# A nanobody against a bacterial LacI/GalR-like sensor domain

Our target is a bacterial transcriptional regulator, a LacI/GalR-like sensor domain-containing protein: MLQRGVDGLVLSTAREGDDFAQELTDRGVPFVLALRSDGKSLVSAGDDVLGGYLATRHLLDLGHQRIGIIAGPPYASSSRGRLAGYFQALAEAGLAADPALVVESTFGIDSGAEAAEHLMALPARPTAVFAVNDNTAIGALSALARLGLSVPGDVSLVGYNDIPIVSRLPVPLTSVRVPFDQIAADALDLLTRGPSSPQDRIRRAAPTLIPRRTTAPPGGKPA

Our starting nanobody, numbered sequentially along its chain, is: QVQLQESGGGLVQAGESLRLSCAASGGTFRIIFMGWFRQAPGKEREFVASIYWDEGRSYAMDFVKGRFTISRDNSKNTLYLQMNSLKPEDTAVYYCAALVYPLGTSRNPYPFYWGQGTQVTVSS

Here is the predicted structure of the unmutated complex.
């Protein structure tokens, strides 16, 4: 969907920060990006590692062991962070990483559908899927329906961002909520007043897992 | 082809320190995540500590907090584990693991690699 450097913050800014992005453009102020740190730039972002961890931990706590992930493009820092959180949760739970369970997407609906079809075609298919944004989760829902698989009955699904539509789906989507208002406020503060210390050059806002109806324990199996 | 080379294991007495290293090499790649696991005789492999490479953010299991410090040298693609106040129960084969993105391949975009392991033996 979007290139690295812009894709996480632009998604956040586009939903709440059309005003914020326009304000920075109008003022000619260098933009603080929420996407990655290069060790030199000011950063205001969601905590993608924590968010990926929370999504995966939720599925582990429900008793899932084979958890697929629909990742974004590898050059996107938000995707890398969420993927790192996924592996951290699996490692903490003592589960072996399985590269076959990691499928790349473009952050889009169509690529999310294709990735979900790929995961469901595996010899030992996952019982749960973490889609690294809600658009890929919506694509996954469409693909699972076409395959005749129920969510959460046959496959649990978690998205990311908590965009408004996902609470209104026929099966409301369990998703990670990103605090976009806080990210925008922190970005503006860093640009206008600057960091209060070297450690304050990077601000990470903690996301929250929002459980809805797309996740359940694996079909009838004890956890 | 990415390769992980561990070093720094050995025999030490309880209370002493060791520093493990793991260098990633081979081809063109980006490291996403690296970590240390260990396997004691007769036990399952267990996670010890990890680093998210982009930010150098680390996480360690409670059973080693305060004693082990994980770190990295980004310029050398090298992961370290400083193990202080070693106990006999830390005796294990220590494995380095990495999640990378190998540039220039599309067949397996997120391979997870393991090192061969390095033995740490802590005598009482």
């Amino acid at each position: 969907m979007l290139q690295r450097g812009v894709d996480g913050l632009v998604l956040s800014t586009a939903r709440e920060g059309d005003d914020f992005a326009q304000e920075l453009t109008d003022r000619g102020v260098p933009f603080v990006l929420a996407l990655r740190s290069d060790g030199k730039s000011l950063v205001s972002a969601g905590d993608d590692v924590l968010g990926g961890y929370l999504a995966t931990r939720h599925l582990l706590d429900l008793g899932h062991q084979r958890i697929g992930i629909i990742a974004g493009p590898p050059y996107a820092s938000s995707s890398r962070g969420r993927l790192a959180g996924y592996f951290q949760a699996l490692a903490e739970a003592g589960l072996a990483a399985d590269p076959a369970l990691v499928v790349e997407s473009t952050f889009g609906i169509d690529s999310g559908a294709e990735a979900a079809e790929h995961l469901m075609a595996l010899p030992a298919r996952p019982t749960a899927v973490f889609a690294v944004n809600d658009n890929t989760a919506i694509g996954a829902l469409s693909a699972l329906a076409r395959l005749g698989l129920s969510v959460p009955g046959d496959v649990s699904l978690v998205g990311y961002n908590d965009i408004p539509i996902v609470s209104r789906l026929p099966v409301p989507l369990t998703s990670v909520r990103v605090p976009f208002d806080q990210i925008a406020a922190d970005a503006l503060d860093l640009l206008t007043r600057g960091p209060s210390s070297p450690q304050d050059r990077i601000r990470r806002a903690a996301p929250t897992l929002i459980p809805r109806r797309t996740t359940a324990p694996p079909g009838g199996k004890p956890a | 082809q990415v390769q992980l080379q561990e070093s720094g294991g050995g025999l030490v007495q309880a209370g002493e320190s060791l520093r493990l290293s793991c260098a990633a090499s081979g081809g063109t790649f980006r490291i996403i995540f690296m970590g240390w696991f260990r396997q004691a005789p007769g036990k399952e492999r267990e996670f010890v500590a990890s680093i998210y490479w982009d930010e150098g953010r680390s996480y360690a299991m409670d059973f080693v907090k305060g004693r082990f410090t994980i770190s990295r040298d980004n310029s050398k693609n090298t992961l370290y584990l400083q193990m202080n106040s070693l106990k006999p129960e830390d005796t294990a084969v220590y494995y380095c693991a990495a999640l990378v993105y190998p540039l220039g391949t599309s067949r397996n975009p997120y391979p997870f690699y393991w090192g061969q392991g390095t033995q740490v033996t802590v005598s009482s």

Everything we conclude about binding comes from computed structures, with nothing measured.

## 1. Y52L/D54N

We begin in the binder's CDR2. Y52 lies against target V49, R80, G81 and A84 and hydrogen-bonds to the G81 backbone, while D54 forms a salt bridge with target R80. With Y52L/D54N, the binder is predicted to bind far less tightly. No reliable bound arrangement emerges. Giving up a ring, a hydrogen bond and a charge together may be too much, but we can't apportion the blame.

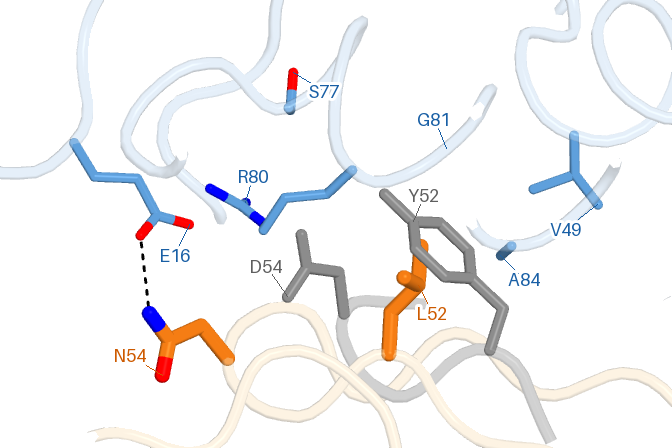
Y52L/D54N near target V49, R80, G81 and A84, with old side chains gray, new ones orange and target residues blue. Here and below, any dashes link polar atoms that lie close in one sampled model; the description keeps to bonds found in a majority of the models.

## 2. E55D/P111D

E55, in CDR2, pairs with target R204, and P111, in CDR3, makes no lasting contact. Basically, E55D/P111D pushes predicted binding upward, and becomes the running best. D55 keeps the salt bridge, and D111 still has no steady partner. Nearby, binder D54 now nestles against target R80, and binder R57 against target V49. The shorter acid may draw CDR2 closer, though either edit could be responsible.

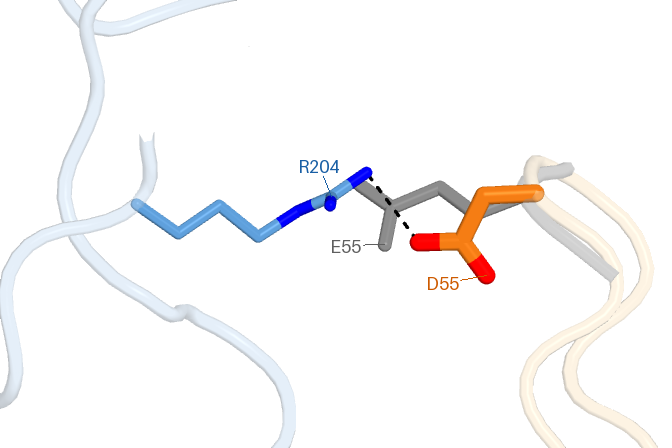
E55D beside target R204.

## 3. Y101V

Now take Y101 in CDR3, which rests on target P74. Variant Y101V behaves as an improved binder in the prediction, so we carry it forward. Valine still reaches P74. Binder P109 joins it there, and binder Y110 gains a hydrogen bond to target S79, although Y110 leaves target E104 and binder D54 fits less snugly against target R80. Perhaps a smaller side chain lets the loop settle around the target's proline.

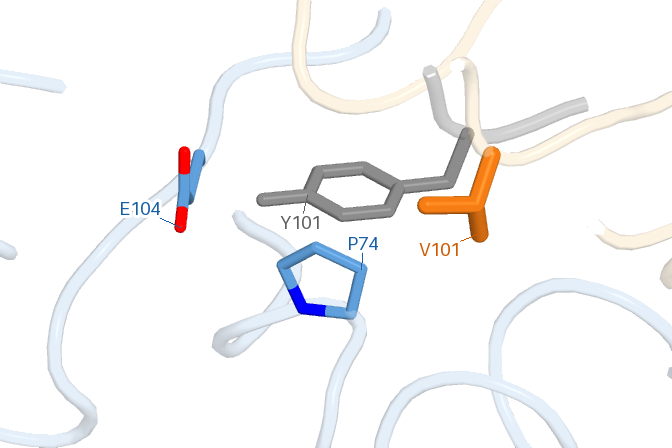
Y101V with target P74 and E104.

## 4. D54G/R57M

Back in CDR2, D54 pairs with target R80, while R57 pairs with target D47, touches V49 and sits near the like-charged R204. After D54G/R57M, the binder is expected to hold on far more loosely than the running best does. The model finds no convincing placement for it. Neither replacement can form a salt bridge, a plausible cause, although the separate costs are hidden.

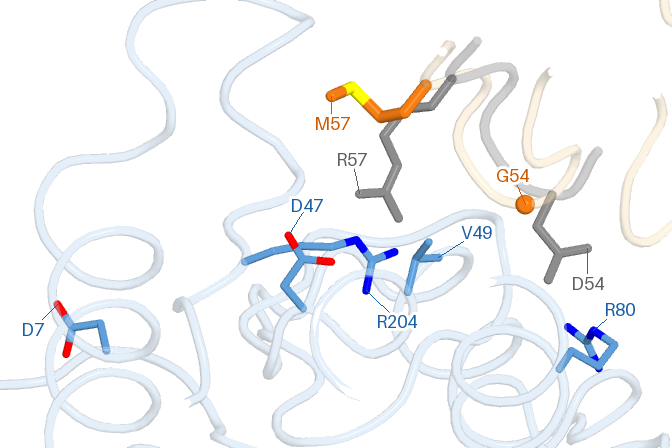
D54G/R57M among target D47, V49, R80 and R204.

## 5. F112Q

F112, in CDR3, makes hydrophobic contact with target F87 and A97. With F112Q, the binder appears in the model to bind just as tightly, and we keep the running best. Glutamine only grazes target F87, A97 and P99, and binder F33 loses touch with target Q88. Apparently the ring at 112 is dispensable in this setting.

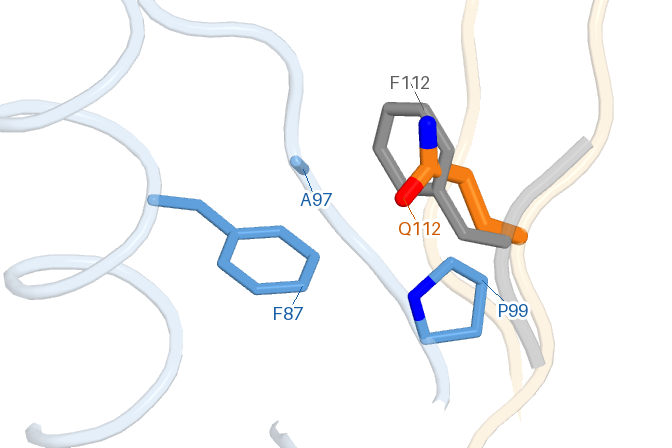
F112Q near target F87, A97 and P99.

## 6. F33S

Let's turn to F33 itself, in CDR1, leaning on target Q88. Basically, F33S pushes computed binding upward, and we adopt it. Serine merely brushes target A84. Binder Y59 also loses its hydrogen bond to target E92, and binder F112 leaves target F87. These losses don't explain a gain, though the phenylalanine may have been an awkward fit against the helix.

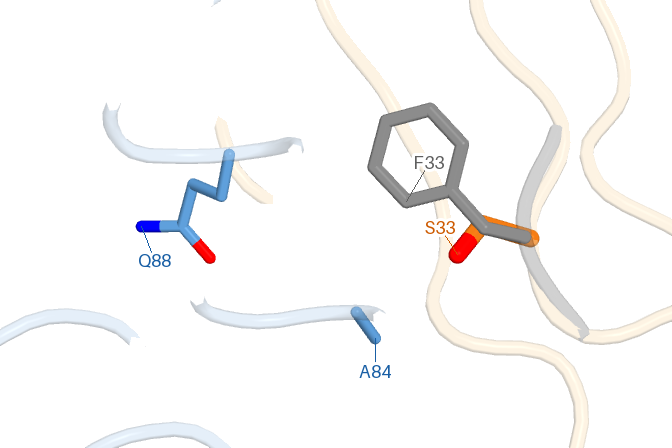
F33S beside target A84 and Q88.

## 7. S33L

We stay with that CDR1 serine and its faint contact with target A84. Variant S33L is predicted to behave as a binder equivalent to the running best, so serine stays. Leucine fits against target A84 and Q88, and binder S50 gains a hydrogen bond to Q88, while binder Y110 loses one to the target's P73 backbone. Since leucine does as well as serine, any trouble with phenylalanine probably concerns its large, rigid ring.

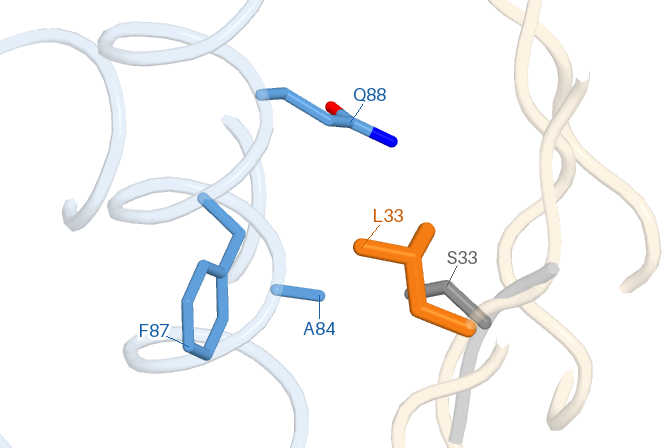
S33L with target A84, F87 and Q88.

## 8. P109I/F112Q

Both positions are in CDR3, where P109 touches target P74 and E104, and F112 touches target A97. After P109I/F112Q, the modelled binder holds on more loosely than the running best does. Isoleucine trades P74 for target V102 while keeping E104, and glutamine hardly reaches A97. Binder I32, L99 and Y110 lose contact with target R80, L83 and A71, respectively. F112Q was neutral earlier, so we might suspect that proline helps shape the loop, but that comparison had a different residue at 33.

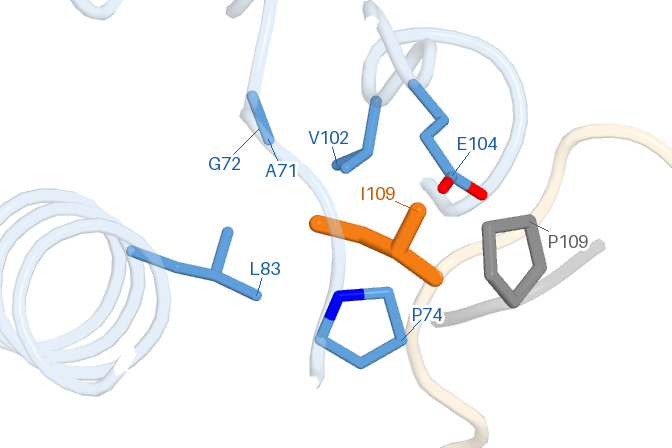
P109I near target P74, V102 and E104.

## 9. D54R/Y59D

In CDR2, D54 has its salt bridge to target R80, and Y59 lies against target V49 and Q88. With D54R/Y59D, the binder is predicted to bind much less tightly. We get no trustworthy complex. An arginine facing R80 could be repelled, and aspartate removes a ring while bringing negative charge near target E92. Either might suffice.

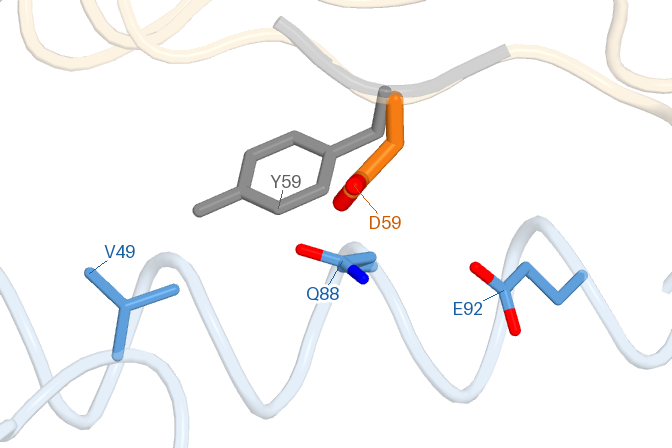
Y59D, laid onto the earlier design's pose, with target V49, Q88 and E92.

## 10. D54A

Here we edit CDR2's D54, the partner of target R80, on its own. Basically, D54A pushes predicted binding nowhere, and the running best stands. Alanine makes no steady contact, while binder V101 now touches R80. Also gone are binder R30's salt bridge to target E16, binder Y52's hydrogen bond to target G81 and binder Y110's contact with target V102. So the D54 salt bridge looks optional, and its loss alone is unlikely to explain designs 1, 4 and 9.

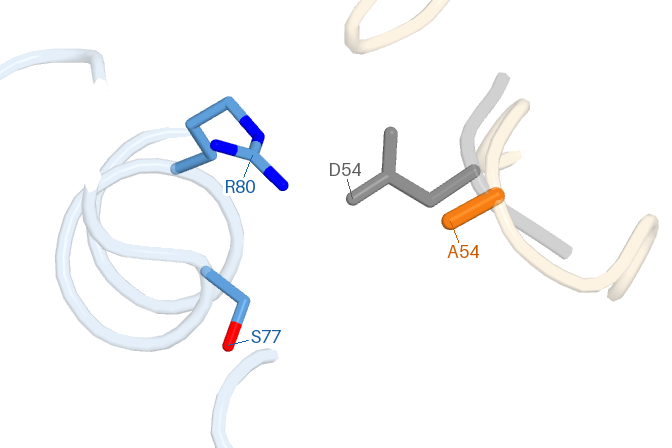
D54A beside target S77 and R80.

## 11. Y52L/F112Y

Y52, in CDR2, currently touches target V49, G81 and A84 and hydrogen-bonds to the G81 backbone. F112, in CDR3, rests on target A97. Variant Y52L/F112Y behaves as an improved binder in the computation, and becomes the running best.

Leucine keeps only V49, and tyrosine stays on A97. Binder F47 now meets target Q88, and binder S50 hydrogen-bonds to it, while binder R57 leaves target V49 and binder Y110 leaves target V102. The binder may sit better along the Q88 helix, but we can't credit either edit alone. Notice that Y52L also appeared in design 1, so its effect may depend on its company.

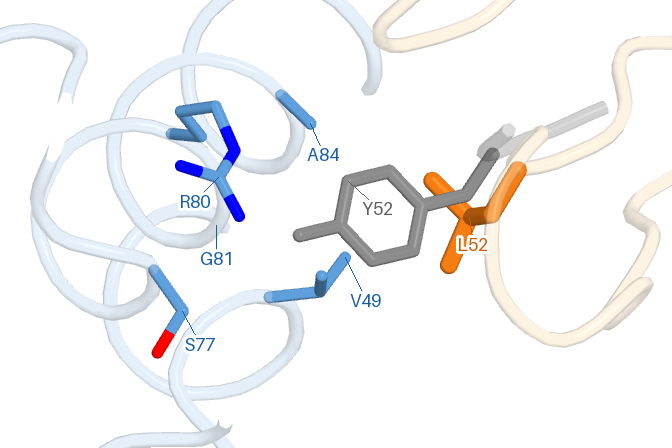
Y52L near target V49, R80, G81 and A84.

## 12. R30S/R57T

Next come two arginines. R30, in CDR1, pairs with target E16 and lies against R80, while R57, in CDR2, pairs with target D47 and lies against R204. After R30S/R57T, the binder is expected to hold on much more loosely than the running best does. Its position on the target becomes uncertain. Each arginine had a positive neighbor, but their salt bridges and long side chains probably outweighed that repulsion, at least taken together.

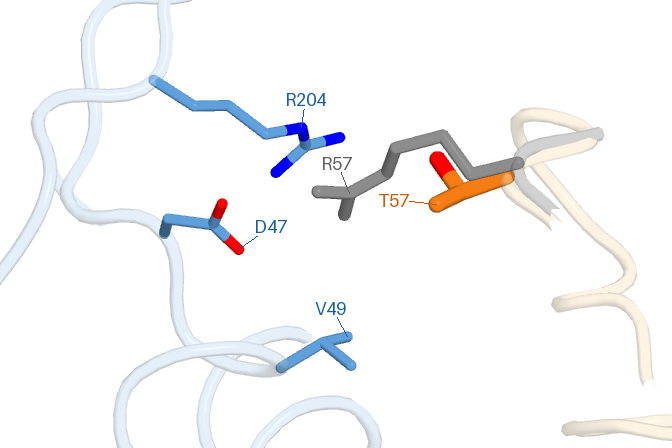
R57T, laid onto the earlier design's pose, with target D47, V49 and R204.

## 13. R57I/P109I

This pairs CDR2's R57, with its salt bridge to target D47, and CDR3's P109, which touches target P74 and E104. With R57I/P109I, the binder appears in the prediction to bind far less tightly. Again no dependable complex forms. Every replacement of R57 has ended this way, suggesting that D47 needs its positive partner, although each came with a second edit.

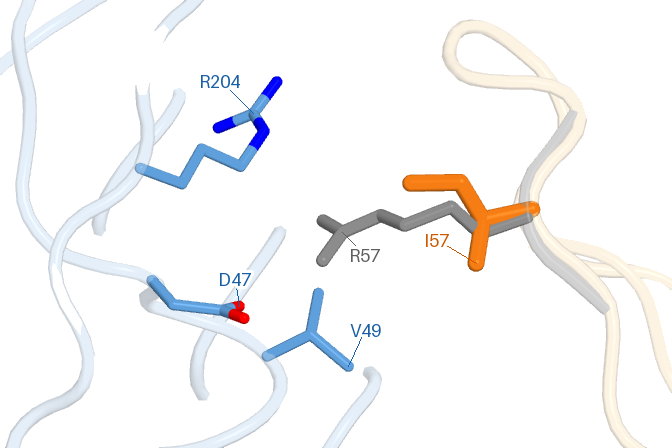
R57I, laid onto the earlier design's pose, with target D47, V49 and R204.

## 14. Y59L

Y59, in CDR2, lies against target Q88. Basically, Y59L pushes predicted binding sharply downward, so tyrosine stays. Leucine only skims target Q88 and E92, and binder F47 loses Q88 too. Tyrosine's broad ring probably supports this whole patch, which would also fit the outcome of design 9.

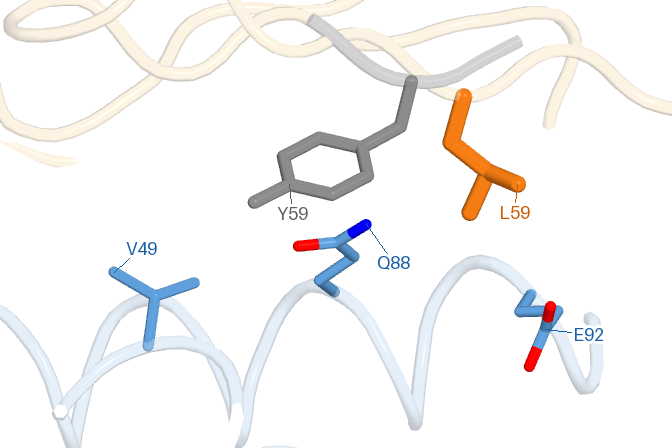
Y59L with target V49, Q88 and E92.

## What this target wants

Design 11 is our overall best, combining F33S, Y52L, E55D, Y101V, P111D and F112Y. It is predicted to bind far better than the start, with a confidently modelled interface.

Its sequence is: QVQLQESGGGLVQAGESLRLSCAASGGTFRIISMGWFRQAPGKEREFVASILWDDGRSYAMDFVKGRFTISRDNSKNTLYLQMNSLKPEDTAVYYCAALVVPLGTSRNPYDYYWGQGTQVTVSS

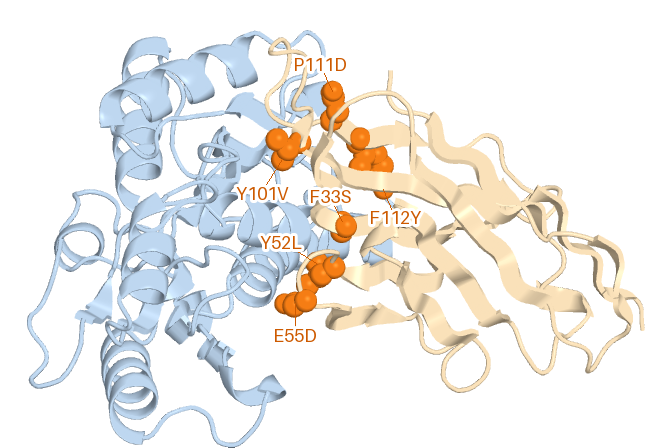
The final complex, with the target pale blue, the binder pale orange and side chains that differ from the start as orange spheres.

The predictions favor keeping tyrosine at binder position 59, against target Q88, our clearest lesson from a single edit. They also favor arginine at 57 facing target D47, though that evidence comes from paired edits. Binder D55 and R30 complement target R204 and E16, while the acid at 54 can give way to alanine.

In CDR3, the predictions favor a compact valine at 101 and, less certainly, proline at 109, both on target P74. Binder Y110 hydrogen-bonds to target S79 and the G72 and P73 backbone. Binder L99 covers target L83 and F87, and framework F37, F47 and M61 cover the helix around target A91 and E92. These supporting residues were never edited, so their importance is inferred.

Elsewhere there is latitude: serine or leucine at binder position 33, and leucine at 52 together with tyrosine at 112. The predictions argue against large rings at 33 and 101, against leucine or aspartate at 59, and against taking the charge from 57.